The target was a helix-turn-helix DNA binding domain protein, possibly just one domain of it, and the binder was an antibody Fv. No design described here was made or assayed, so the structures and the effects on binding are all predictions.

Target sequence: MSETQWRLRDVDNRGPDGEPHEVTGAPKDLIAYLDGPVRRDLIGAQGAELLTQLIAACNDGDMATARTVGPKLSIYTEEVAP

Starting Fv: VH: DVQLQESGPSLVKPSQTLSLTCSVTGDSISFGKWSWIRKFPGNRLEYMGYVNSSGRTNYNPSLKSRISITRDTSKNQYYLDLNSVTTEDTATYYCANGNFEYWGQGTLVTVSA VL: DIVLTQSPATLSVTPGNSVSLSCRASQSVSDYLHWYQQKSHESPRLLIKYADERESGIPSRFRGRGRGTRFRLSINSVETEDFGMYFCQQDKRLPKTFGGGTKLEIK

Co-folded model of the target and the binder:
């Protein structure tokens, strides 16, 4: 049985052709990206709190909260059909 | 509630620099992306560029390095400078956040001698 | 730059009828295609993000579909408040670009 996959789109982080960075995988793969590159680029307590909420939503499998909080960081999440 | 408001001159002479301010309330410009878009006569929209949370910028190549977008996080404002304007730069200028969910009211800037 | 071609340029419709607006991209934008409404003397309003996701507060009569190079915005049972300009916008590649717009007007 396949595990549910998530997709993260970081529209603030773009490659040389201007395309957004995407991460597709288990919630833990998204968390690794959020808690690494995204956290390193954040400034300010409100952004850090939003990121903490987004990471917690990913950890809890809570897509509804992730879809509410993520866009405030220019980060968009969705479930990916198997 | 996020609100954006453009301010600046409504009339600029050719060859001068067009300078606009976007004042943001209800959110901090220290997060996300903060953009400028303009609408020409005839309803054509053009993305001009953004400044992001790290102070990095992205500009539409059509503006040929005439554009500069900067910010002042202590005032929660970000700015557009467009150099060497011509009458072709006459447009309504909007500030907007990075996903274009929130827009300012727009300000008409006329470039005329 | 990715060119977005919207058609038709103008749609005349009687309130209560349904319409479909087209946006075609010069190269694939995947689902990075968004739709905006702009009424006279107002700022653009985000309607649909990522091809088919309605923004909060947008009536269900607005539906988006498409992927790649071909996208449509449908408005079921057009209401008088729906008249105005509609723009598509891509965010797959920088610079972000807008379509030329479709004017929805009363027949």
């Amino acid at each position: 049985m396949s595990e549910t996959q998530w997709r993260l789109r970081d529209v603030d982080n773009r490659g040389p052709d201007g395309e957004p960075h995407e991460v597709t995988g288990a919630p833990k793969d998204l968390i690794a990206y959020l808690d690494g590159p995204v956290r390193r680029d954040l400034i300010g307590a409100q952004g850090a709190e939003l990121l903490t909420q987004l990471i917690a939503a990913c950890n809890d499998g809570d897509m509804a909260t992730a879809r509410t909080v993520g866009p405030k960081l220019s980060i968009y999440t969705e479930e990916v059909a198997p | 509630d996020v609100q954006l408001q453009e301010s600046g001159p409504s009339l600029v002479k050719p060859s001068q620099t067009l300078s606009l301010t976007c004042s943001v309330t209800g959110d901090s410009i220290s997060f996300g992306k903060w953009s400028w878009i303009r609408k020409f006569p005839g309803n054509r929209l053009e993305y001009m560029g953004y400044v992001n949370s790290s102070g990095r910028t992205n500009y539409n190549p059509s503006l040929k390095s005439r554009i500069s977008i900067t910010r002042d996080t202590s005032k929660n404002q970000y700015y557009l400078d467009l150099n060497s304007v011509t009458t072709e730069d006459t447009a309504t200028y909007y500030c907007a956040n990075g996903n274009f969910e929130y827009w300012g009211q727009g300000t008409l800037v006329t470039v005329s001698a | 730059d990715i060119v977005l071609t919207q058609s038709p340029a103008t749609l005349s419709v009687t309130p209560g009828n349904s319409v479909s607006l087209s946006c075609r991209a010069s190269q694939s934008v995947s689902d990075y295609l968004h739709w905006y409404q702009q009424k006279s003397h107002e700022s653009p309003r985000l309607l649909i993000k990522y091809a088919d996701e309605r923004e909060s507060g947008i009536p269900s009569r607005f539906r988006g579909r498409g992927r790649g190079t071909r996208f449509r915005l449908s408005i079921n049972s057009v209401e008088t408040e729906d008249f105005g300009m509609y723009f598509c916008q891509q965010d797959k590649r920088l610079p972000k670009t807008f379509g030329g717009g479709t004017k929805l007007e009363i027949k």

The site spanned strands carrying R7, R9, E22, Y76 and E78, loop residues from V11 to E19, and helical surface around D41, Q46 and K72. Target residues have no prefix, while H: and L: mark the binder's heavy and light chains, numbered sequentially rather than by an antibody scheme.

In the starting model, CDR-H1 lay against Q46 and D12, and CDR-H3 against Y76. CDR-L1 and CDR-L2 covered the strands, and CDR-L3 met R14 and D17. Each mutant was built on and compared with the template, meaning the best design up to that point.

For the mutant carrying H:G32P + L:Y32N, association was predicted to be disfavored relative to the starting template. H:G32 had only grazed S74, whereas L:Y32 had rested against R9, P20 and E22 and hydrogen-bonded to E22. The mutant gave no reliable bound model, so its contacts could not be read. Proline restricts the backbone and asparagine lacks tyrosine's broad ring, so either change could have been responsible.

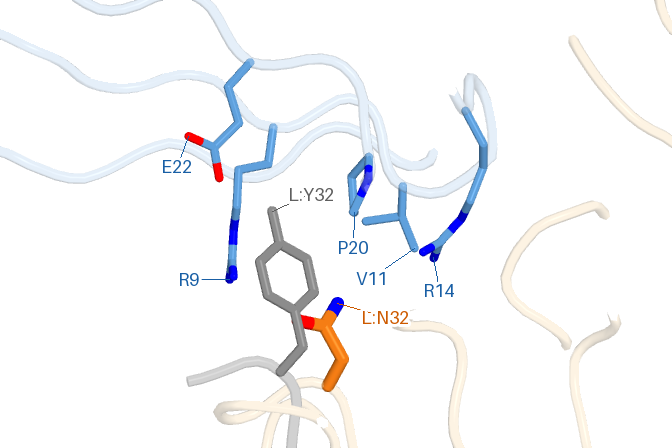
L:Y32N is shown near R9, P20 and E22, with the old side chain gray, the new one orange and target residues blue. These views use one predicted model apiece and draw its polar contacts as dashes; the description keeps to bonds found in a majority of the models.

Under H:K33Q, the interface was expected to become much stronger. The lysine in CDR-H1 had touched D12 but also placed its positive charge near R14. Glutamine kept the contact and hydrogen-bonded to D12 and the V11 backbone. Elsewhere, H:N52 gained a hydrogen bond to D12, H:S53 one to the L42 backbone, and L:R93 a salt bridge to E19. A neutral donor and acceptor probably suited this loop of mixed charges better than a cation did. This mutant became the template.

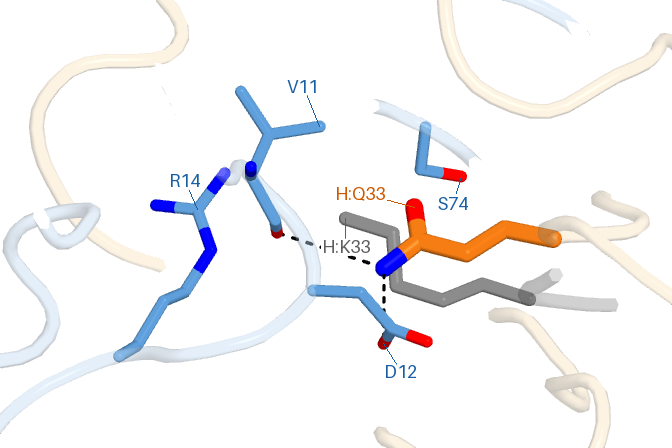
H:K33Q is shown with V11, D12, R14 and S74.

Predicted binding after H:S53L + L:E53R improved. In CDR-H2, leucine traded the serine's bond to L42 for nonpolar contact with L73. In CDR-L2, the glutamate had paired with target R67 but sat near the like-charged E78. Arginine reversed that arrangement, forming a salt bridge to E78 and a hydrogen bond to the E79 backbone while lying near R67. These gains apparently outweighed losses that included a bridge from H:R56 to D41. Their separate shares were unknown, and both changes were carried forward.

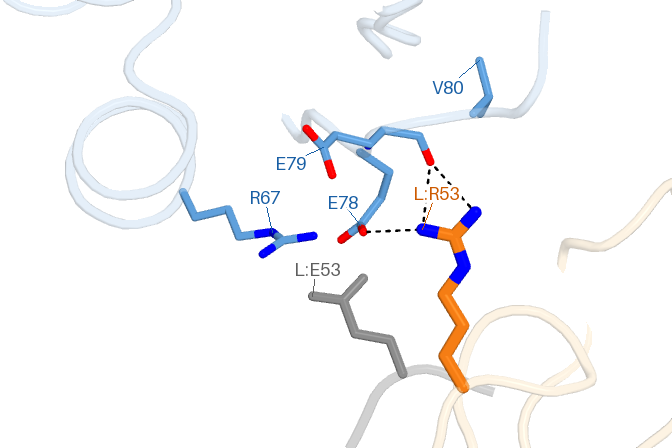
L:E53R is shown with target R67, E78, E79 and V80.

H:S30T + L:D91Q rendered the binder less potent in the prediction. Serine and threonine at H:30 both only brushed Q46. In CDR-L3, L:D91 had held R9 through a backbone hydrogen bond and a salt bridge, and glutamine kept only the backbone bond. Removing the counter-charge to R9 was the likelier cause, and the template stayed.

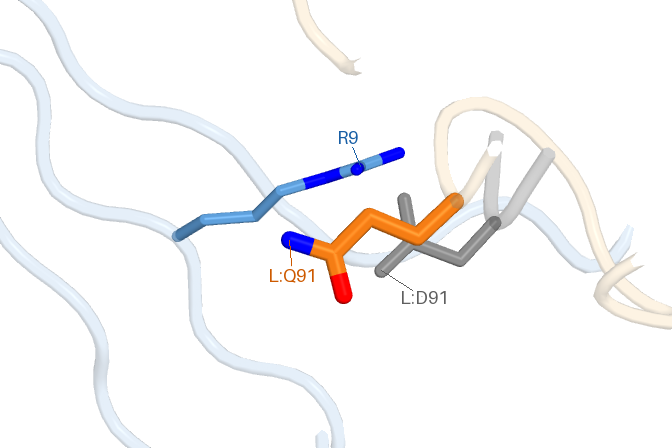
L:D91Q is shown with R9.

With H:L53M + L:L94I, modelled association was on par with the template. Methionine lay against L73 as leucine had, and isoleucine preserved the CDR-L3 contact with R14. H:Q33 exchanged its hydrogen bond to D12 for one to Y76. Both positions seemed to accept a similar hydrophobic side chain, but neither change was kept.

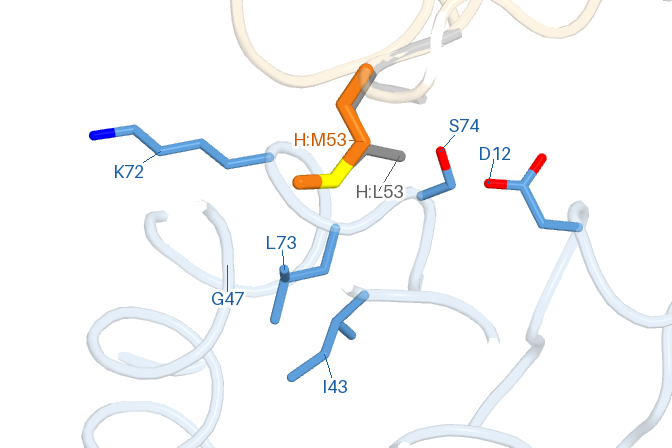
H:L53M is shown with D12, I43, G47, K72, L73 and S74.

Under L:R93K, the computed interface was neither stronger nor weaker. Lysine reproduced the arginine's contact and salt bridge with E19, suggesting that a long cation was enough there. The template retained arginine.

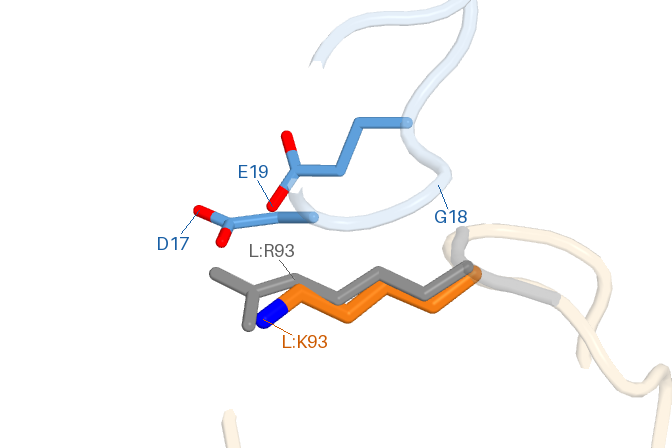
L:R93K is shown with D17, G18 and E19.

After H:S54K + H:E101D, binding was predicted to improve. The CDR-H2 serine had scarcely reached L42. The longer lysine lay along D41 and I43, formed a salt bridge to D41 and hydrogen-bonded to its backbone. H:D27 also picked up a bridge to K72. Neither acid at H:101, in CDR-H3, made steady target contact, so the lysine offered the more direct explanation, although it was not tried alone. Both changes entered the template.

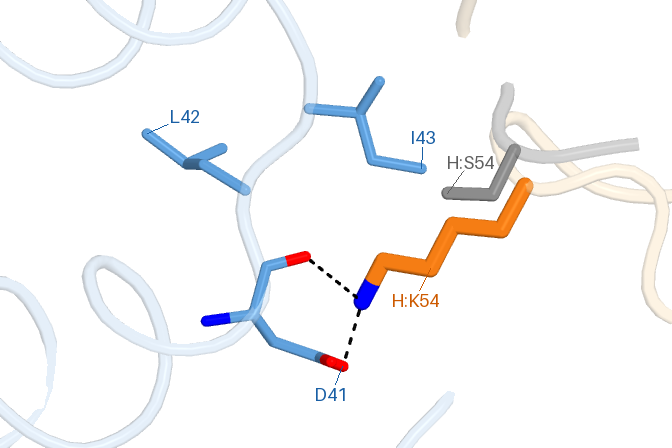
H:S54K is shown with D41, L42 and I43.

H:G98Y + L:R53E + L:K92N + L:L94Q made the binder far less potent in the model. The new CDR-H3 tyrosine reached V11, Y76 and R14, where glycine had only skimmed Y76. However, glutamate at L:53 gave up E78 and E79 in exchange for target R67, and asparagine at L:92 lost the salt bridge to E19. Glutamine at L:94 still touched R14 but lacked the backbone hydrogen bond to G18. Stripping cations from beside the target's glutamates plausibly contributed, though no single change could be blamed. The mutant was discarded.

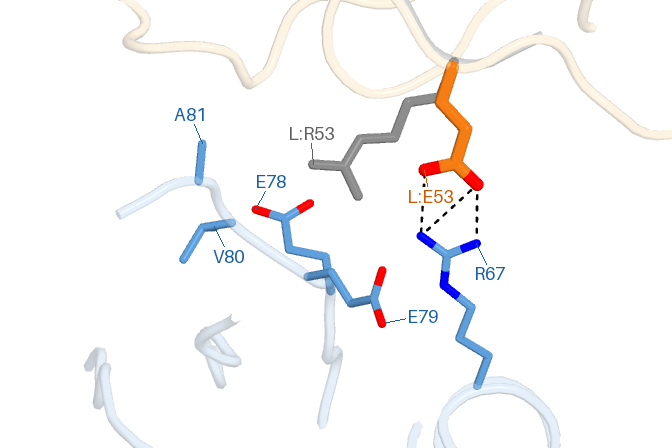
L:R53E is shown with target R67, E78, E79, V80 and A81.

For L:Y32H + L:L94F, predicted association was strongly disfavored relative to the template. The CDR-L1 tyrosine had by then spanned R7, R9 and E22, hydrogen-bonding to R7 and E22. The smaller histidine kept the R9 contact and the bond to E22 but no longer reached R7. Phenylalanine stayed against R14 without the backbone bond to G18, and the bridge from H:D27 to K72 also disappeared. Reduced coverage of the strands was a likely factor, and neither change was retained.

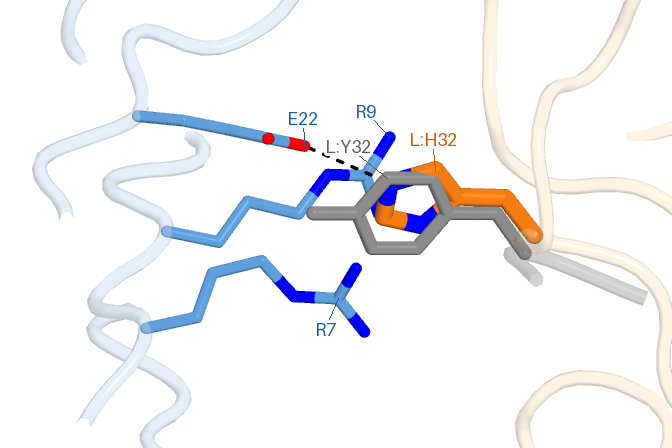
L:Y32H is shown with R7, R9 and E22.

Under L:L94W, the interface was expected to be about as strong as before. Tryptophan kept the R14 contact and the backbone bond to G18, and its larger ring also covered G18. L:R93 gained contact with G18 and a bond to the D17 backbone, while H:D27 lost its bridge to K72. The position evidently had room for a large aromatic, which pointed toward histidine in the preceding mutant. The template was unchanged.

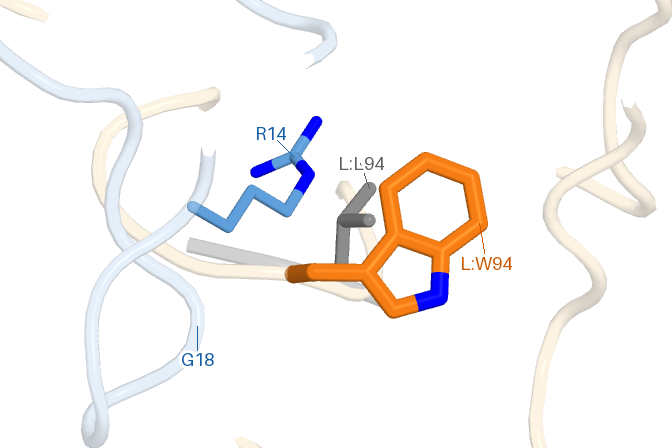
L:L94W is shown with R14 and G18.

Modelled binding after H:D27E + L:S30D deteriorated. The CDR-H1 aspartate had formed a salt bridge with K72, but glutamate hardly met that residue despite having the same charge. Neither residue at L:30 engaged the target steadily, yet L:K92 lost its backbone bond to R9. Because the K72 bridge had also vanished under L:L94W without a net cost, its loss was an incomplete explanation. Both changes were dropped.

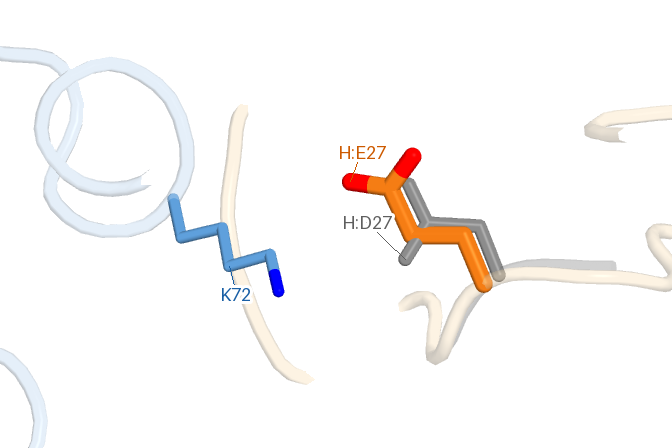
H:D27E is shown with K72.

L:Y32E + L:Y50A left the binder far less potent by prediction. Glutamate formed a salt bridge with R9, but it lost R7 and placed a negative charge beside E22. Alanine in CDR-L2 removed the ring that had rested on E78. L:D91 and L:K92 also lost their backbone bonds to R9. New bridges from L:K92 to E22 and from L:R93 to D17 apparently could not replace the aromatic surface and hydrogen bonds, and the template stood.

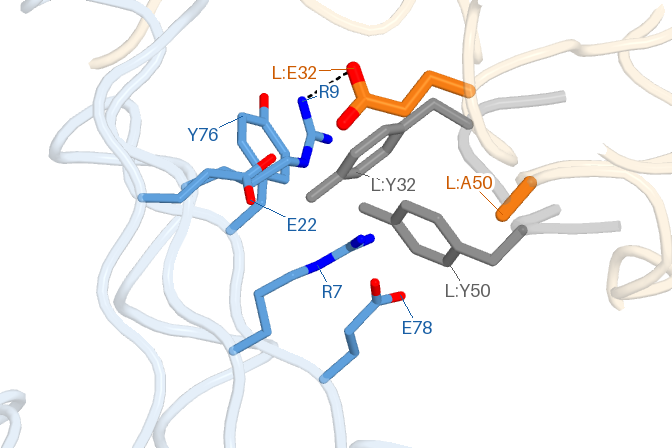
L:Y32E + L:Y50A is shown with R7, R9, E22, Y76 and E78.

For the mutant carrying H:N58Y + L:R53K + L:L94W + L:K96L, computed association was favored over the template. Tyrosine in CDR-H2 reached D12, where asparagine had made no lasting contact. Lysine at L:53 still touched E78 without the salt bridge or the bond to E79, but it was no longer close to the like charge of target R67. Tryptophan again covered R14 and G18, and leucine at L:96 replaced a cation with a neutral group that just reached R14.

H:Q33 gained contacts with V11, Y76 and the P71 backbone, while H:N99 left Y76. Since L:L94W alone had made little difference, the benefit probably came from the other changes or from the combination. The whole set was carried forward.

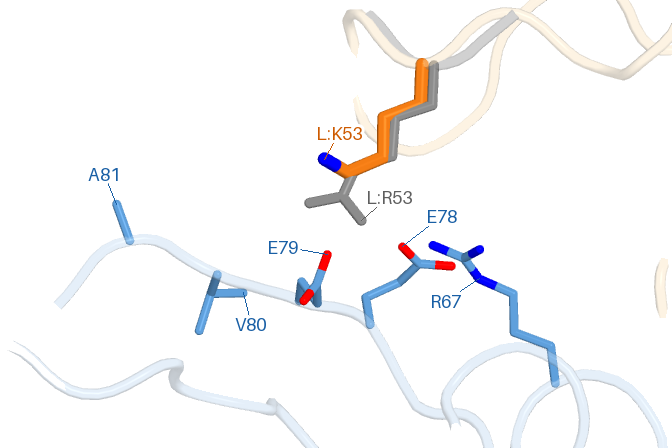
L:R53K is shown with target R67, E78, E79, V80 and A81.

Under H:F31R + H:Y50V + H:N52T + H:G98D, the interface was predicted to become much weaker. H:F31 had nestled among Q46, G47, L50 and K72. H:Y50 had hydrogen-bonded to D12 and the V11 backbone, H:N52 to D12, and the H:G98 backbone to Y76. No dependable bound model emerged for the mutant. Putting a charge on the helical patch and shortening the partners of D12 were both plausible causes, but they could not be separated. The template was kept.

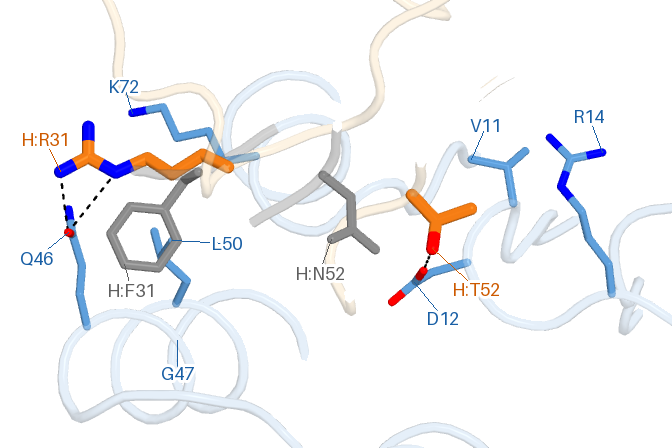
H:F31R + H:N52T is shown with V11, D12, R14, Q46, G47, L50 and K72.

Expected binding after H:K54R + H:Y58F + L:D31M + L:Y32R deteriorated sharply. Arginine at H:54 stayed on D41 but lost the salt bridge, while phenylalanine preserved the D12 contact. Methionine removed the bridge from L:D31 to R7. Arginine at L:32 paired with E22 and E78 but brought positive charge close to R7 and R9, both of which the tyrosine had hydrogen-bonded. As with glutamate, a charge at this position seemed to suit some neighbors at the expense of others. None of these changes was adopted.

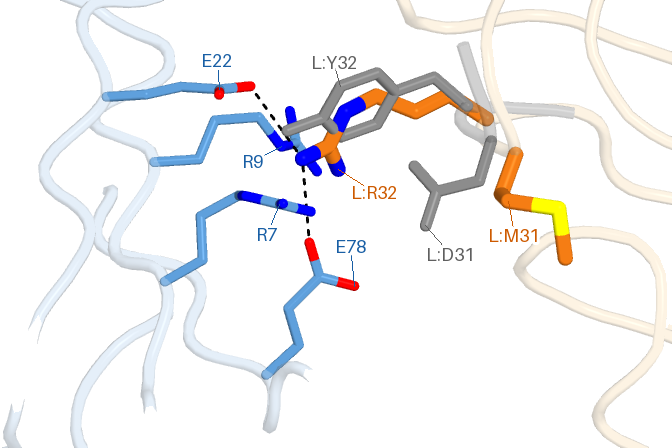
L:Y32R + L:D31M is shown with R7, R9, E22 and E78.

H:G32E + H:L53R rendered the binder less potent in the calculation. Glutamate kept the glycine's backbone bond to K72 and added contact with P71. Arginine still lay against L73 and gained a bond to its backbone and a salt bridge to D12. Meanwhile, H:F31 lost G47, H:Q33 lost its bond to P71, and H:Y50 switched from D12 to R14. The added bulk and charge may have disturbed established contacts, though the contacts alone did not settle the cause. The template remained.

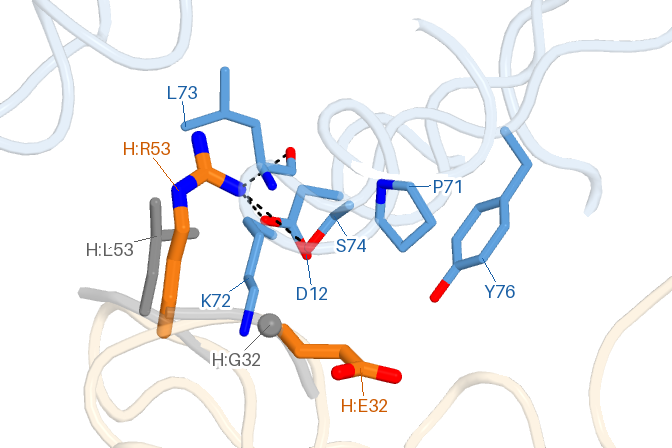
H:L53R + H:G32E is shown with D12, P71, K72, L73, S74 and Y76.

The best design overall carried H:K33Q + H:S53L + H:S54K + H:N58Y + H:E101D + L:E53K + L:L94W + L:K96L. It was predicted to bind far better than the starting Fv, and its interface was modelled with confidence.

Final Fv: VH: DVQLQESGPSLVKPSQTLSLTCSVTGDSISFGQWSWIRKFPGNRLEYMGYVNLKGRTYYNPSLKSRISITRDTSKNQYYLDLNSVTTEDTATYYCANGNFDYWGQGTLVTVSA VL: DIVLTQSPATLSVTPGNSVSLSCRASQSVSDYLHWYQQKSHESPRLLIKYADKRESGIPSRFRGRGRGTRFRLSINSVETEDFGMYFCQQDKRWPLTFGGGTKLEIK

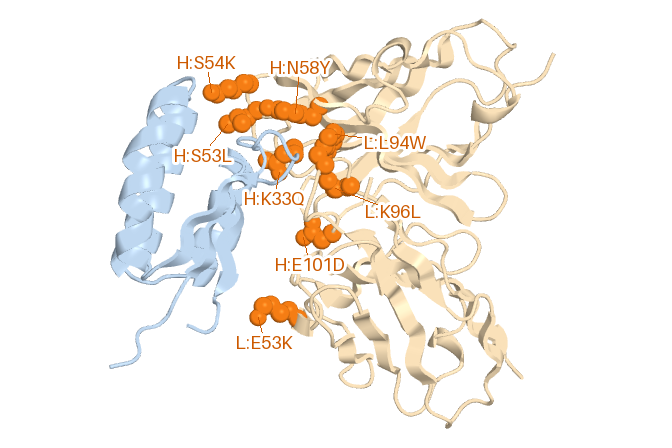
The whole final complex is shown with the target pale blue, the binder pale orange and side chains that differ from the start as orange spheres.

On the heavy chain, the predictions most clearly favored neutral, polar glutamine over lysine at H:33, where it finally engaged V11, P71, S74 and Y76. The best model surrounded D12 with H:Y50, H:N52 and H:Y58, and placed hydrophobic H:F31 and H:L53 on the helical surface, with methionine also tolerated at H:53. It paired H:K54 with D41 and kept glycines at H:32 and H:98, whose backbones bonded to K72 and Y76.

On the light chain, the predictions favored tyrosine at L:32 across R7, R9 and E22, supported by acidic L:D31 and L:D91. They also favored L:Y50 and a cation at L:53 beside E78, and cations at L:92 and L:93 facing E19. A hydrophobic residue such as leucine, isoleucine or tryptophan suited L:94 against R14.

The changes to avoid were less certain, because they all came in combinations. Predicted binding fell whenever a mutant replaced L:Y32 or either of those glycines, removed the acids facing R7 and R9, or put arginine at H:31 or H:53. New salt bridges did not rescue designs that gave up aromatic contacts and established hydrogen bonds.